# Minibinder variants against a MOSC domain protein

The starting design was a 93-residue minibinder that laid its β-strands and adjoining loops against a MOSC domain-containing protein from Bacillaceae. All structures and effects on binding described here were computed, and none was measured.

Target: MNGLINSIFVVDVAGSLPVSVQSVRAVPGKGLEGDRYYHKAGYWSHNGNLPRDVTLVDIETLERIEAEYNIAIEPGEHRRNIETKGIDLTALVGKKFQIGEITLQGIRVCEPCAHLVELTGKKQLLRGLVHSGLVAEILTDGVIHVGNQLK

Starting design: MITFNFKGFTVELYAYPGSDDDYGYANAQYFLWYPDGDFLISGHISYDIEGDKVEVNFNPYDLDRVSEEFKEELKKKLAKEVRKLVKKILKNR

The two are predicted to dock like this:
Amino acid sequence: MNGLINSIFVVDVAGSLPVSVQSVRAVPGKGLEGDRYYHKAGYWSHNGNLPRDVTLVDIETLERIEAEYNIAIEPGEHRRNIETKGIDLTALVGKKFQIGEITLQGIRVCEPCAHLVELTGKKQLLRGLVHSGLVAEILTDGVIHVGNQLK
Amino acid sequence: MITFNFKGFTVELYAYPGSDDDYGYANAQYFLWYPDGDFLISGHISYDIEGDKVEVNFNPYDLDRVSEEFKEELKKKLAKEVRKLVKKILKNR
């Protein structure tokens, strides 16, 4: 089953809520153009971590969290770059996949951290994001658009 | 998924072994929770199954929340548990 890109978020100011965009350039080894944290954070893999050019979350997980914990998740509060619909992101770990014309490599399930709670105040959001999402490496340069097919 | 206690914290461990013969690796995630359910730390594990090498990594934002001794003991425990969990998952395929 093919998925689609529901929303794209970037963080332009440290600590700010991610901003929704309609398209963004994806650059191998750097991430999404305009996403300040990833590009400027330097190398976060000093403990042997694999590359993490971009992060993804599926809207189905967000909807489950809202229903299960009876909370509202505002746009971008999950602090992931790309929202998807209609695809099992965890099944992409270790696999190449495409968003539009761009090839990516699934690396690992995306782990939330204490920083998420510090920024959102929503402990249940952190809890609900456990065992969800995807960290991916960008393999080819190009532009990602909301509505692109993910396959 | 498995859960176990470590020094009074609840540990949740998820493992994702590769699905194809060309993948001799498993990825895993772990989460530690206080008894009241508040979050302590998380991280990921790379497990080279063929080479029998486990690499436990801590989320950089969580590094200062526990002592170095705690981290070293946790790595040893996680390395044992992820090997068992991955072998169990693969046996059931």

On the binder's second strand, Glu12 formed a salt bridge with target Arg127, while Tyr14 and Tyr16 lay against target His131. The third strand placed Phe31 and Trp33 around target Val130. Binder Asn27, Gln29 and Ser42 hydrogen-bonded to the target's backbone, and loop residues covered target Trp44 and the stretch from Cys113 to His115.

Each variant was made from, and compared with, the best design so far, called the parent. All changes were in the binder.

## 1. Tyr14Thr and Glu55Ser

With Tyr14Thr and Glu55Ser, computed binding went down, and the model could not place the binder reliably. Tyr14 had rested on target Val130 and His131, whereas Glu55, on the fifth strand, only grazed target Gly48. Losing the ring seems the likelier cause, though neither change was tested alone.

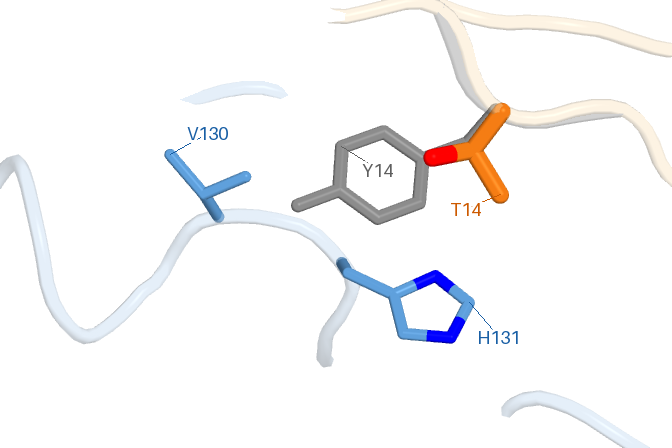
Tyr14Thr, laid onto the parent's pose near target Val130 and His131, with the old side chain gray, the new one orange and target residues blue. Throughout, dashed lines are the polar contacts of just the one model drawn; the text counts only contacts that most of the models share.

## 2. Tyr14His, Ser42Thr and Tyr61Phe

The combination of Tyr14His, Ser42Thr and Tyr61Phe was predicted to bind worse, with no dependable pose. It shrank the ring at position 14, added a methyl group beside the hydrogen bond to target Pro112, and removed a hydroxyl from the loop residue lying on target Trp44, Cys113 and His115. Any of these could have contributed.

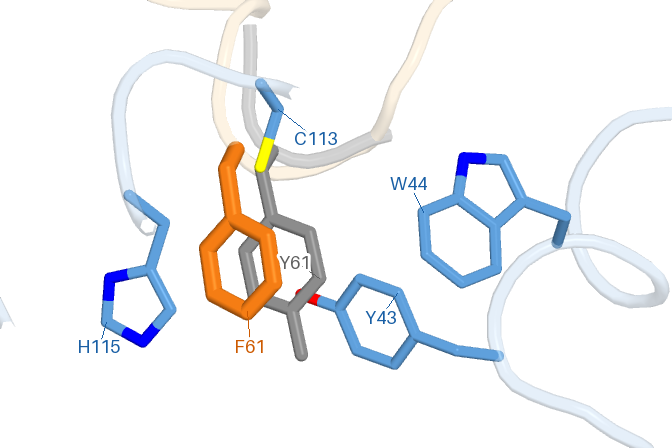
Tyr61Phe beside target Tyr43, Trp44, Cys113 and His115.

## 3. Phe39Leu, His44Tyr and Tyr61Gly

Phe39Leu, His44Tyr and Tyr61Gly together left computed binding about level, so the parent stayed. Leu39 covered target Cys113, Ala114 and Leu126 as phenylalanine had. On the fourth strand, Tyr44 packed against target Leu50 and Arg108 but lacked histidine's hydrogen bonds to Asn49 and Glu111. Gly61 made no lasting contact. Gains and losses may have cancelled.

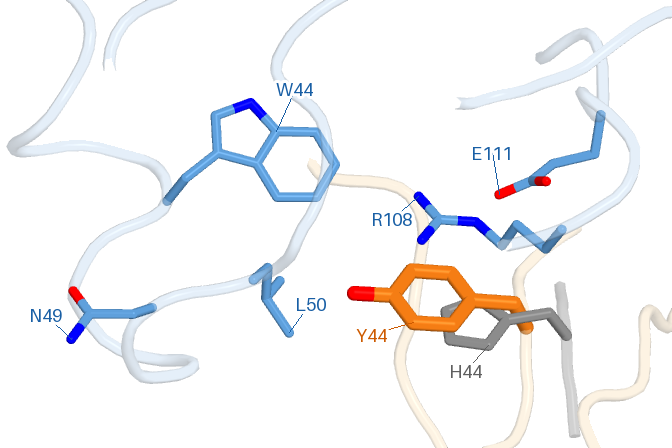
His44Tyr among target Trp44, Asn49, Leu50, Arg108 and Glu111.

## 4. Asn27Thr and Asn57Phe

Asn27Thr with Asn57Phe came out far ahead in the prediction and became the parent. Thr27 traded a hydrogen bond to the backbone of target Ile107 for packing on Arg108. Phe57 only brushed target Asn49, and binder Asp62 gained a hydrogen bond to the backbone of target Ala114. Both new residues suit strands better than asparagine does, which may have steadied the sheet, but their shares of the gain are unknown.

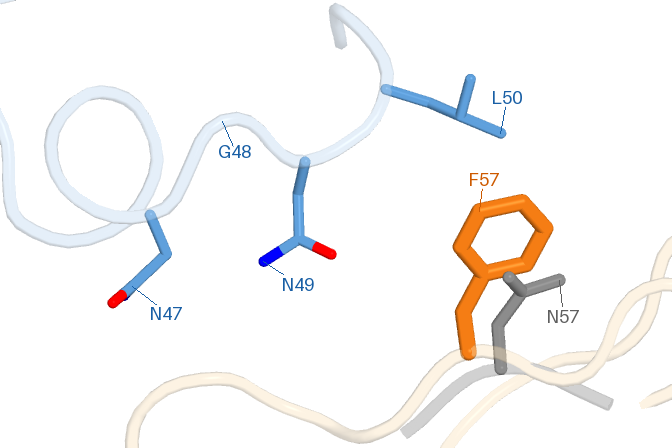
Asn57Phe beside target Asn47, Gly48, Asn49 and Leu50.

## 5. Glu12Lys

Glu12Lys sent computed binding sharply down and left the pose uncertain. Glutamate had paired with target Arg127, so lysine presumably replaced an attraction with repulsion between positive charges.

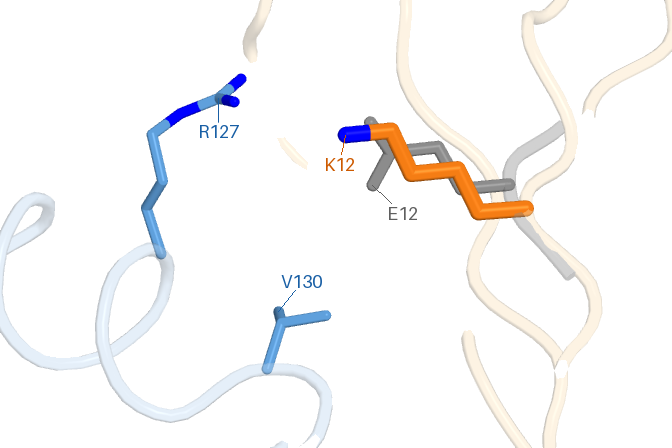
Glu12Lys near target Arg127 and Val130.

## 6. Tyr16Arg

Tyr16Arg was expected to hurt binding. Arginine kept the packing on target Val93 and Val109 and reached Thr90, but lost both the packing and the hydrogen bond that tyrosine had made with His131. A flexible, charged side chain was probably a poor substitute for a ring that did both jobs.

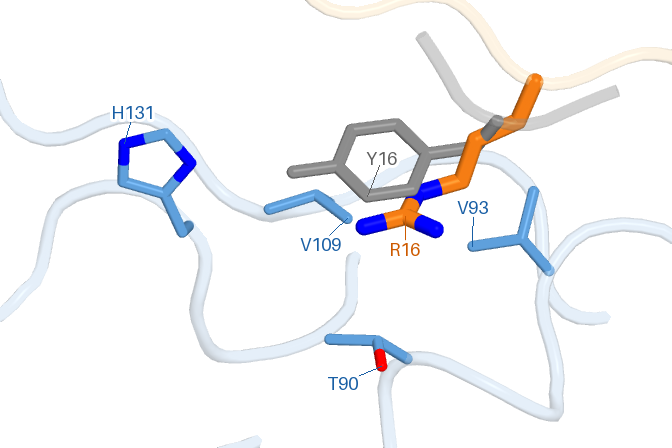
Tyr16Arg with target Thr90, Val93, Val109 and His131.

## 7. Gly18Phe

The Gly18Phe variant was predicted to bind much better and took over as parent. In the loop after the second strand, glycine had scarcely reached target Val93. The new ring lay across target Val93, Gly94 and Ile107, apparently burying nonpolar surface that had been left open. Elsewhere, binder Thr27 bonded to the backbone of target Ile107, His44 bonded to target Glu111, and Ser46 met target Leu50.

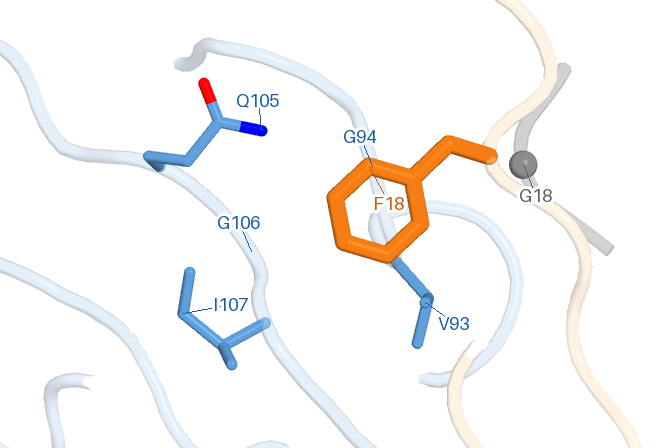
Gly18Phe with target Val93, Gly94, Gln105, Gly106 and Ile107.

## 8. Ser19Gln and Asp36Asn

Two loop changes, Ser19Gln and Asp36Asn, made little difference to the prediction and were not kept. Serine had been barely in contact, whereas Gln19 packed on target Lys95 and formed a backbone-to-backbone hydrogen bond with Val93. Position 36 had no stable target contact in either form. The contacts do not explain why no gain followed.

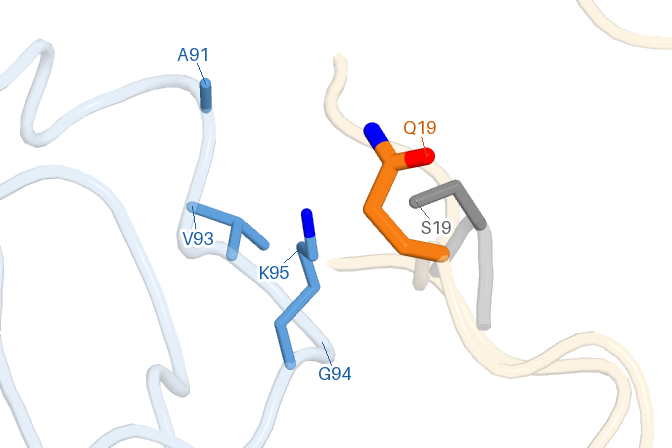
Ser19Gln beside target Ala91, Val93, Gly94 and Lys95.

## 9. His44Tyr and Ser46Val

Pairing His44Tyr with Ser46Val lowered computed binding. Tyrosine exchanged histidine's hydrogen bonds to target Arg108 and Glu111 for bonds to Asn49 and the Leu50 backbone. Val46 sat on target Leu50 as serine had, and binder Gln29 lost its packing on target Glu111. The contacts did not single out either change.

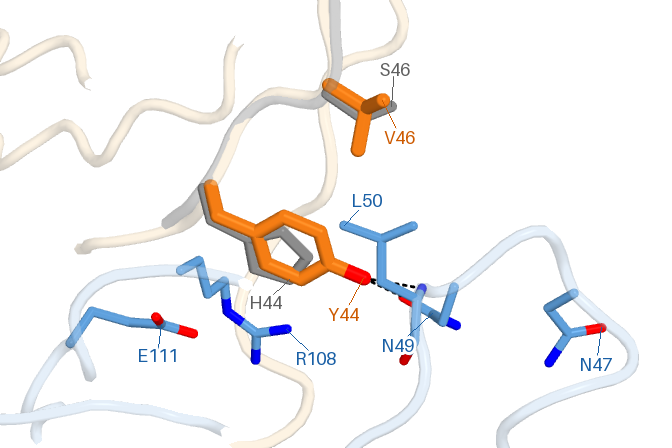
His44Tyr and Ser46Val with target Asn47, Asn49, Leu50, Arg108 and Glu111.

## 10. Gln29Lys and Phe31Leu

Gln29Lys with Phe31Leu fell far behind the parent in the prediction. Lys29 bonded to the target backbone at Cys110 and Val130 instead of Val109 and His131. Leu31 kept target Pro112 and Val130 but no longer reached Glu111, and binder Tyr16 lost its hold on target His131. Together, these third-strand changes seem to have disturbed the middle of the interface.

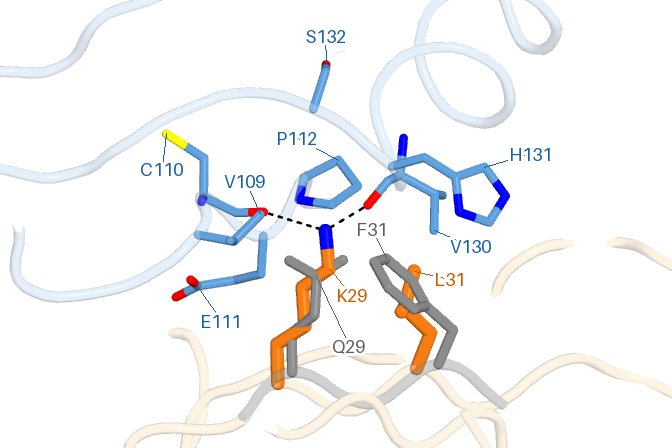
Gln29Lys and Phe31Leu facing target Val109 to Pro112 and Val130 to Ser132.

## 11. Thr27Ile, Trp33Ile and Asp38Asn

Computed binding dropped steeply with Thr27Ile, Trp33Ile and Asp38Asn, and no reliable pose emerged. The changes removed the hydroxyl near target Ile107, the large ring over Leu126, Arg127 and Val130, and the charge paired with Lys123. Their separate costs could not be told apart.

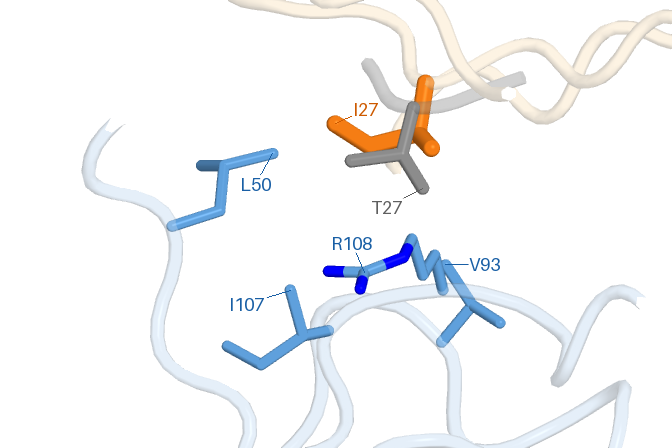
Thr27Ile near target Leu50, Val93, Ile107 and Arg108.

## 12. Phe18Ile and Glu55Leu

The variant carrying Phe18Ile and Glu55Leu was predicted to bind worse. Ile18 touched target Gly94 but missed Val93 and Ile107, and Leu55 lost a marginal contact with target Asn49. Binder Thr27 and Gln29 also lost hydrogen bonds to the backbone of target Ile107 and Val109. A branched side chain probably covered this patch less well than a flat ring, though position 55 may have contributed.

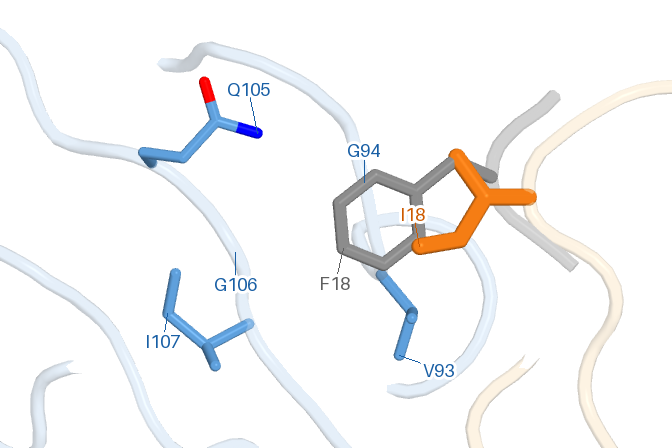
Phe18Ile with target Val93, Gly94, Gln105, Gly106 and Ile107.

## 13. Gln29Glu

Gln29Glu left the prediction essentially unchanged and was not adopted. Glutamate kept the packing on target Val109 and Glu111 and the hydrogen bond to the His131 backbone, but lost the bond to Val109 and put a like charge near Glu111. Binder His44 also lost its bond to target Arg108. Glutamate's resemblance to glutamine in shape may have made this tolerable.

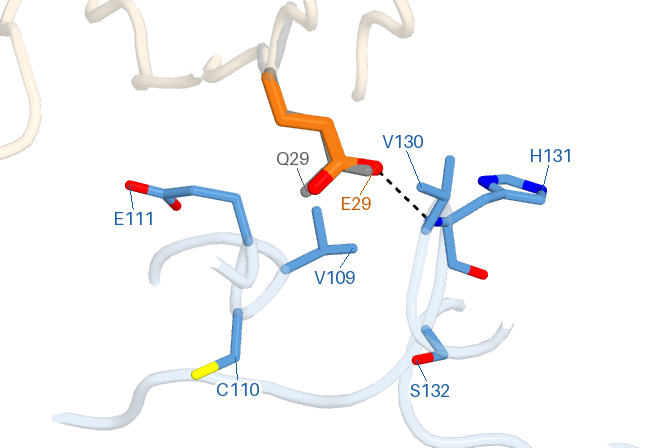
Gln29Glu facing target Val109 to Glu111 and Val130 to Ser132.

## 14. Gln29Met and Ser42Asp

Gln29Met plus Ser42Asp was expected to hurt binding badly, and the model found no trustworthy pose. Methionine could not reproduce glutamine's hydrogen bonds to the target backbone. Aspartate brought bulk and negative charge to where serine had bonded to target Pro112, next to the acidic Glu111. Either could have been responsible.

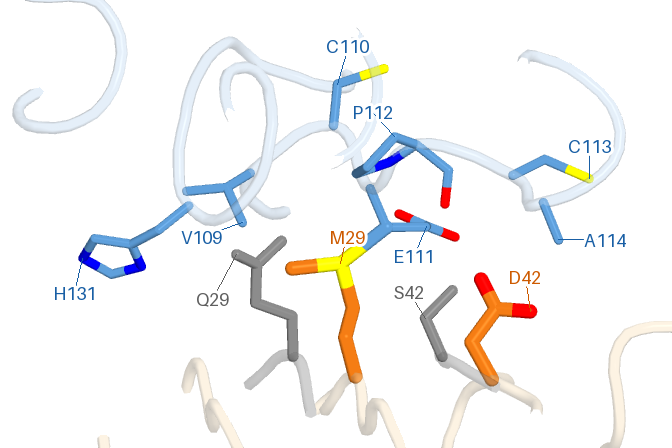
Gln29Met and Ser42Asp with target Val109 to Ala114 and His131.

## 15. Gln29Glu, Phe39Leu and His44Tyr

With Gln29Glu, Phe39Leu and His44Tyr, computed binding went up, and the variant became the parent. Glu29 still bonded to the backbone of target His131, and Leu39 preserved phenylalanine's contacts. Tyr44 bonded to target Asn49 and the Leu50 backbone while packing on Leu50 and Arg108. Binder Arg65 gained a salt bridge to target Glu118, while Phe18, Tyr61 and Asp62 each lost a contact. All three changes had appeared in variants that did not improve, so the benefit seemed to depend on context.

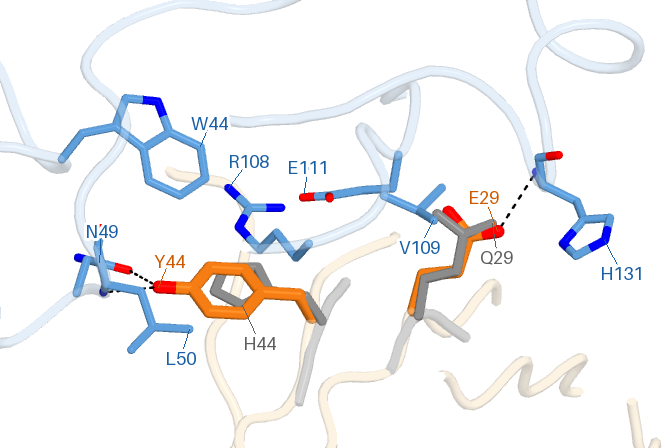
Gln29Glu and His44Tyr with target Trp44, Asn49, Leu50, Arg108, Val109, Glu111 and His131.

## 16. Ser42Pro

Ser42Pro came out far behind in the prediction, without a credible pose. Proline has neither a hydroxyl nor a backbone NH, so it could not donate the hydrogen bond to target Pro112, and it may also have distorted the fourth strand.

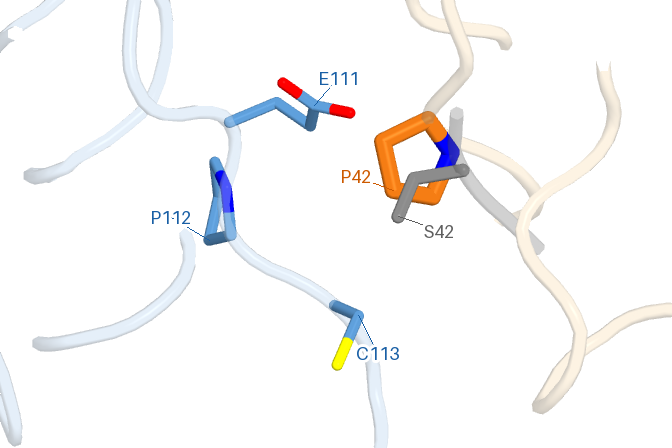
Ser42Pro beside target Glu111, Pro112 and Cys113.

## 17. Trp33Gln

After Trp33Gln, computed binding fell heavily and the binder's placement was unresolved. Tryptophan had spanned target Leu126, Arg127 and Val130, a surface that the smaller, polar glutamine probably could not cover.

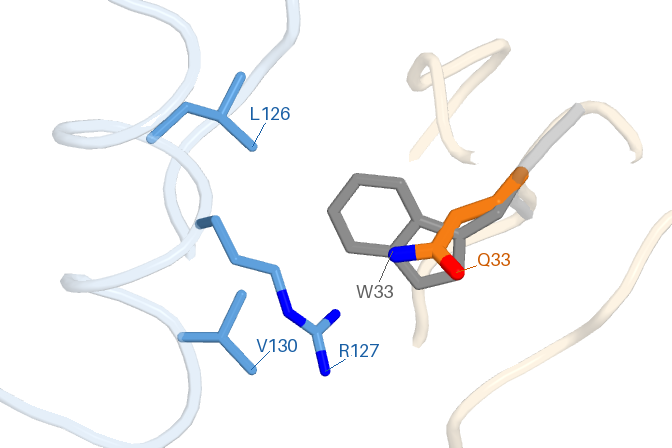
Trp33Gln, laid onto the parent's pose near target Leu126, Arg127 and Val130.

## 18. Glu12Ile

The Glu12Ile variant was predicted to bind much worse and yielded no reliable pose. Isoleucine removed the salt bridge to target Arg127 without introducing repulsion. As lysine had also done poorly, the negative charge itself appeared to matter.

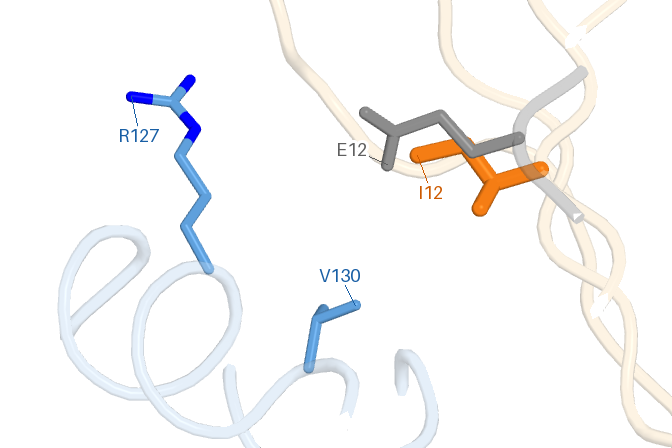
Glu12Ile near target Arg127 and Val130.

## The best design

Variant 15 was the best overall, with a confidently modelled interface and far better predicted binding than the start. It carried Gly18Phe, Asn27Thr, Gln29Glu, Phe39Leu, His44Tyr and Asn57Phe.

Final design: MITFNFKGFTVELYAYPFSDDDYGYATAEYFLWYPDGDLLISGYISYDIEGDKVEVFFNPYDLDRVSEEFKEELKKKLAKEVRKLVKKILKNR

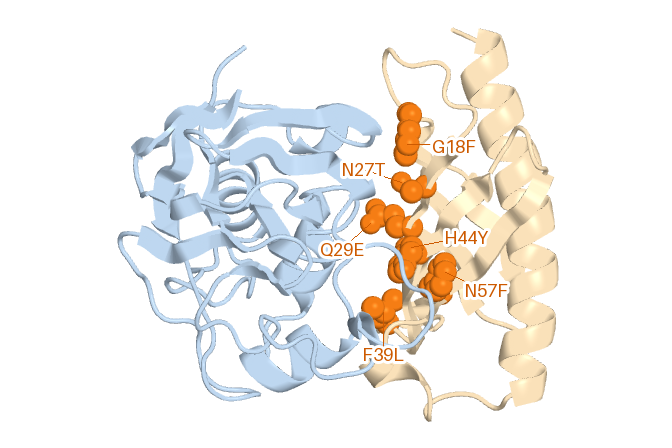
The final complex, with the target pale blue, the binder pale orange and side chains that differ from the start as orange spheres.

## What the target wants

Single changes gave the clearest evidence. The predictions favored an acidic binder residue at 12 opposite target Arg127, tryptophan at 33 over target Leu126 and Val130, tyrosine at 16 against target His131, and phenylalanine at 18 on target Val93 and Gly94. Serine suited position 42, next to the backbone of target Pro112.

Grouped changes gave weaker support for keeping binder Tyr14, Phe31 and Asp38, and for pairing Thr27 with Phe57. Position 29 accepted glutamine or glutamate, and 39 phenylalanine or leucine, while tyrosine at 44 came out ahead in only one combination.

The predictions argued against removing the negative charge at 12, replacing the interface rings at 16 and 33 with flexible polar side chains, or putting proline at 42.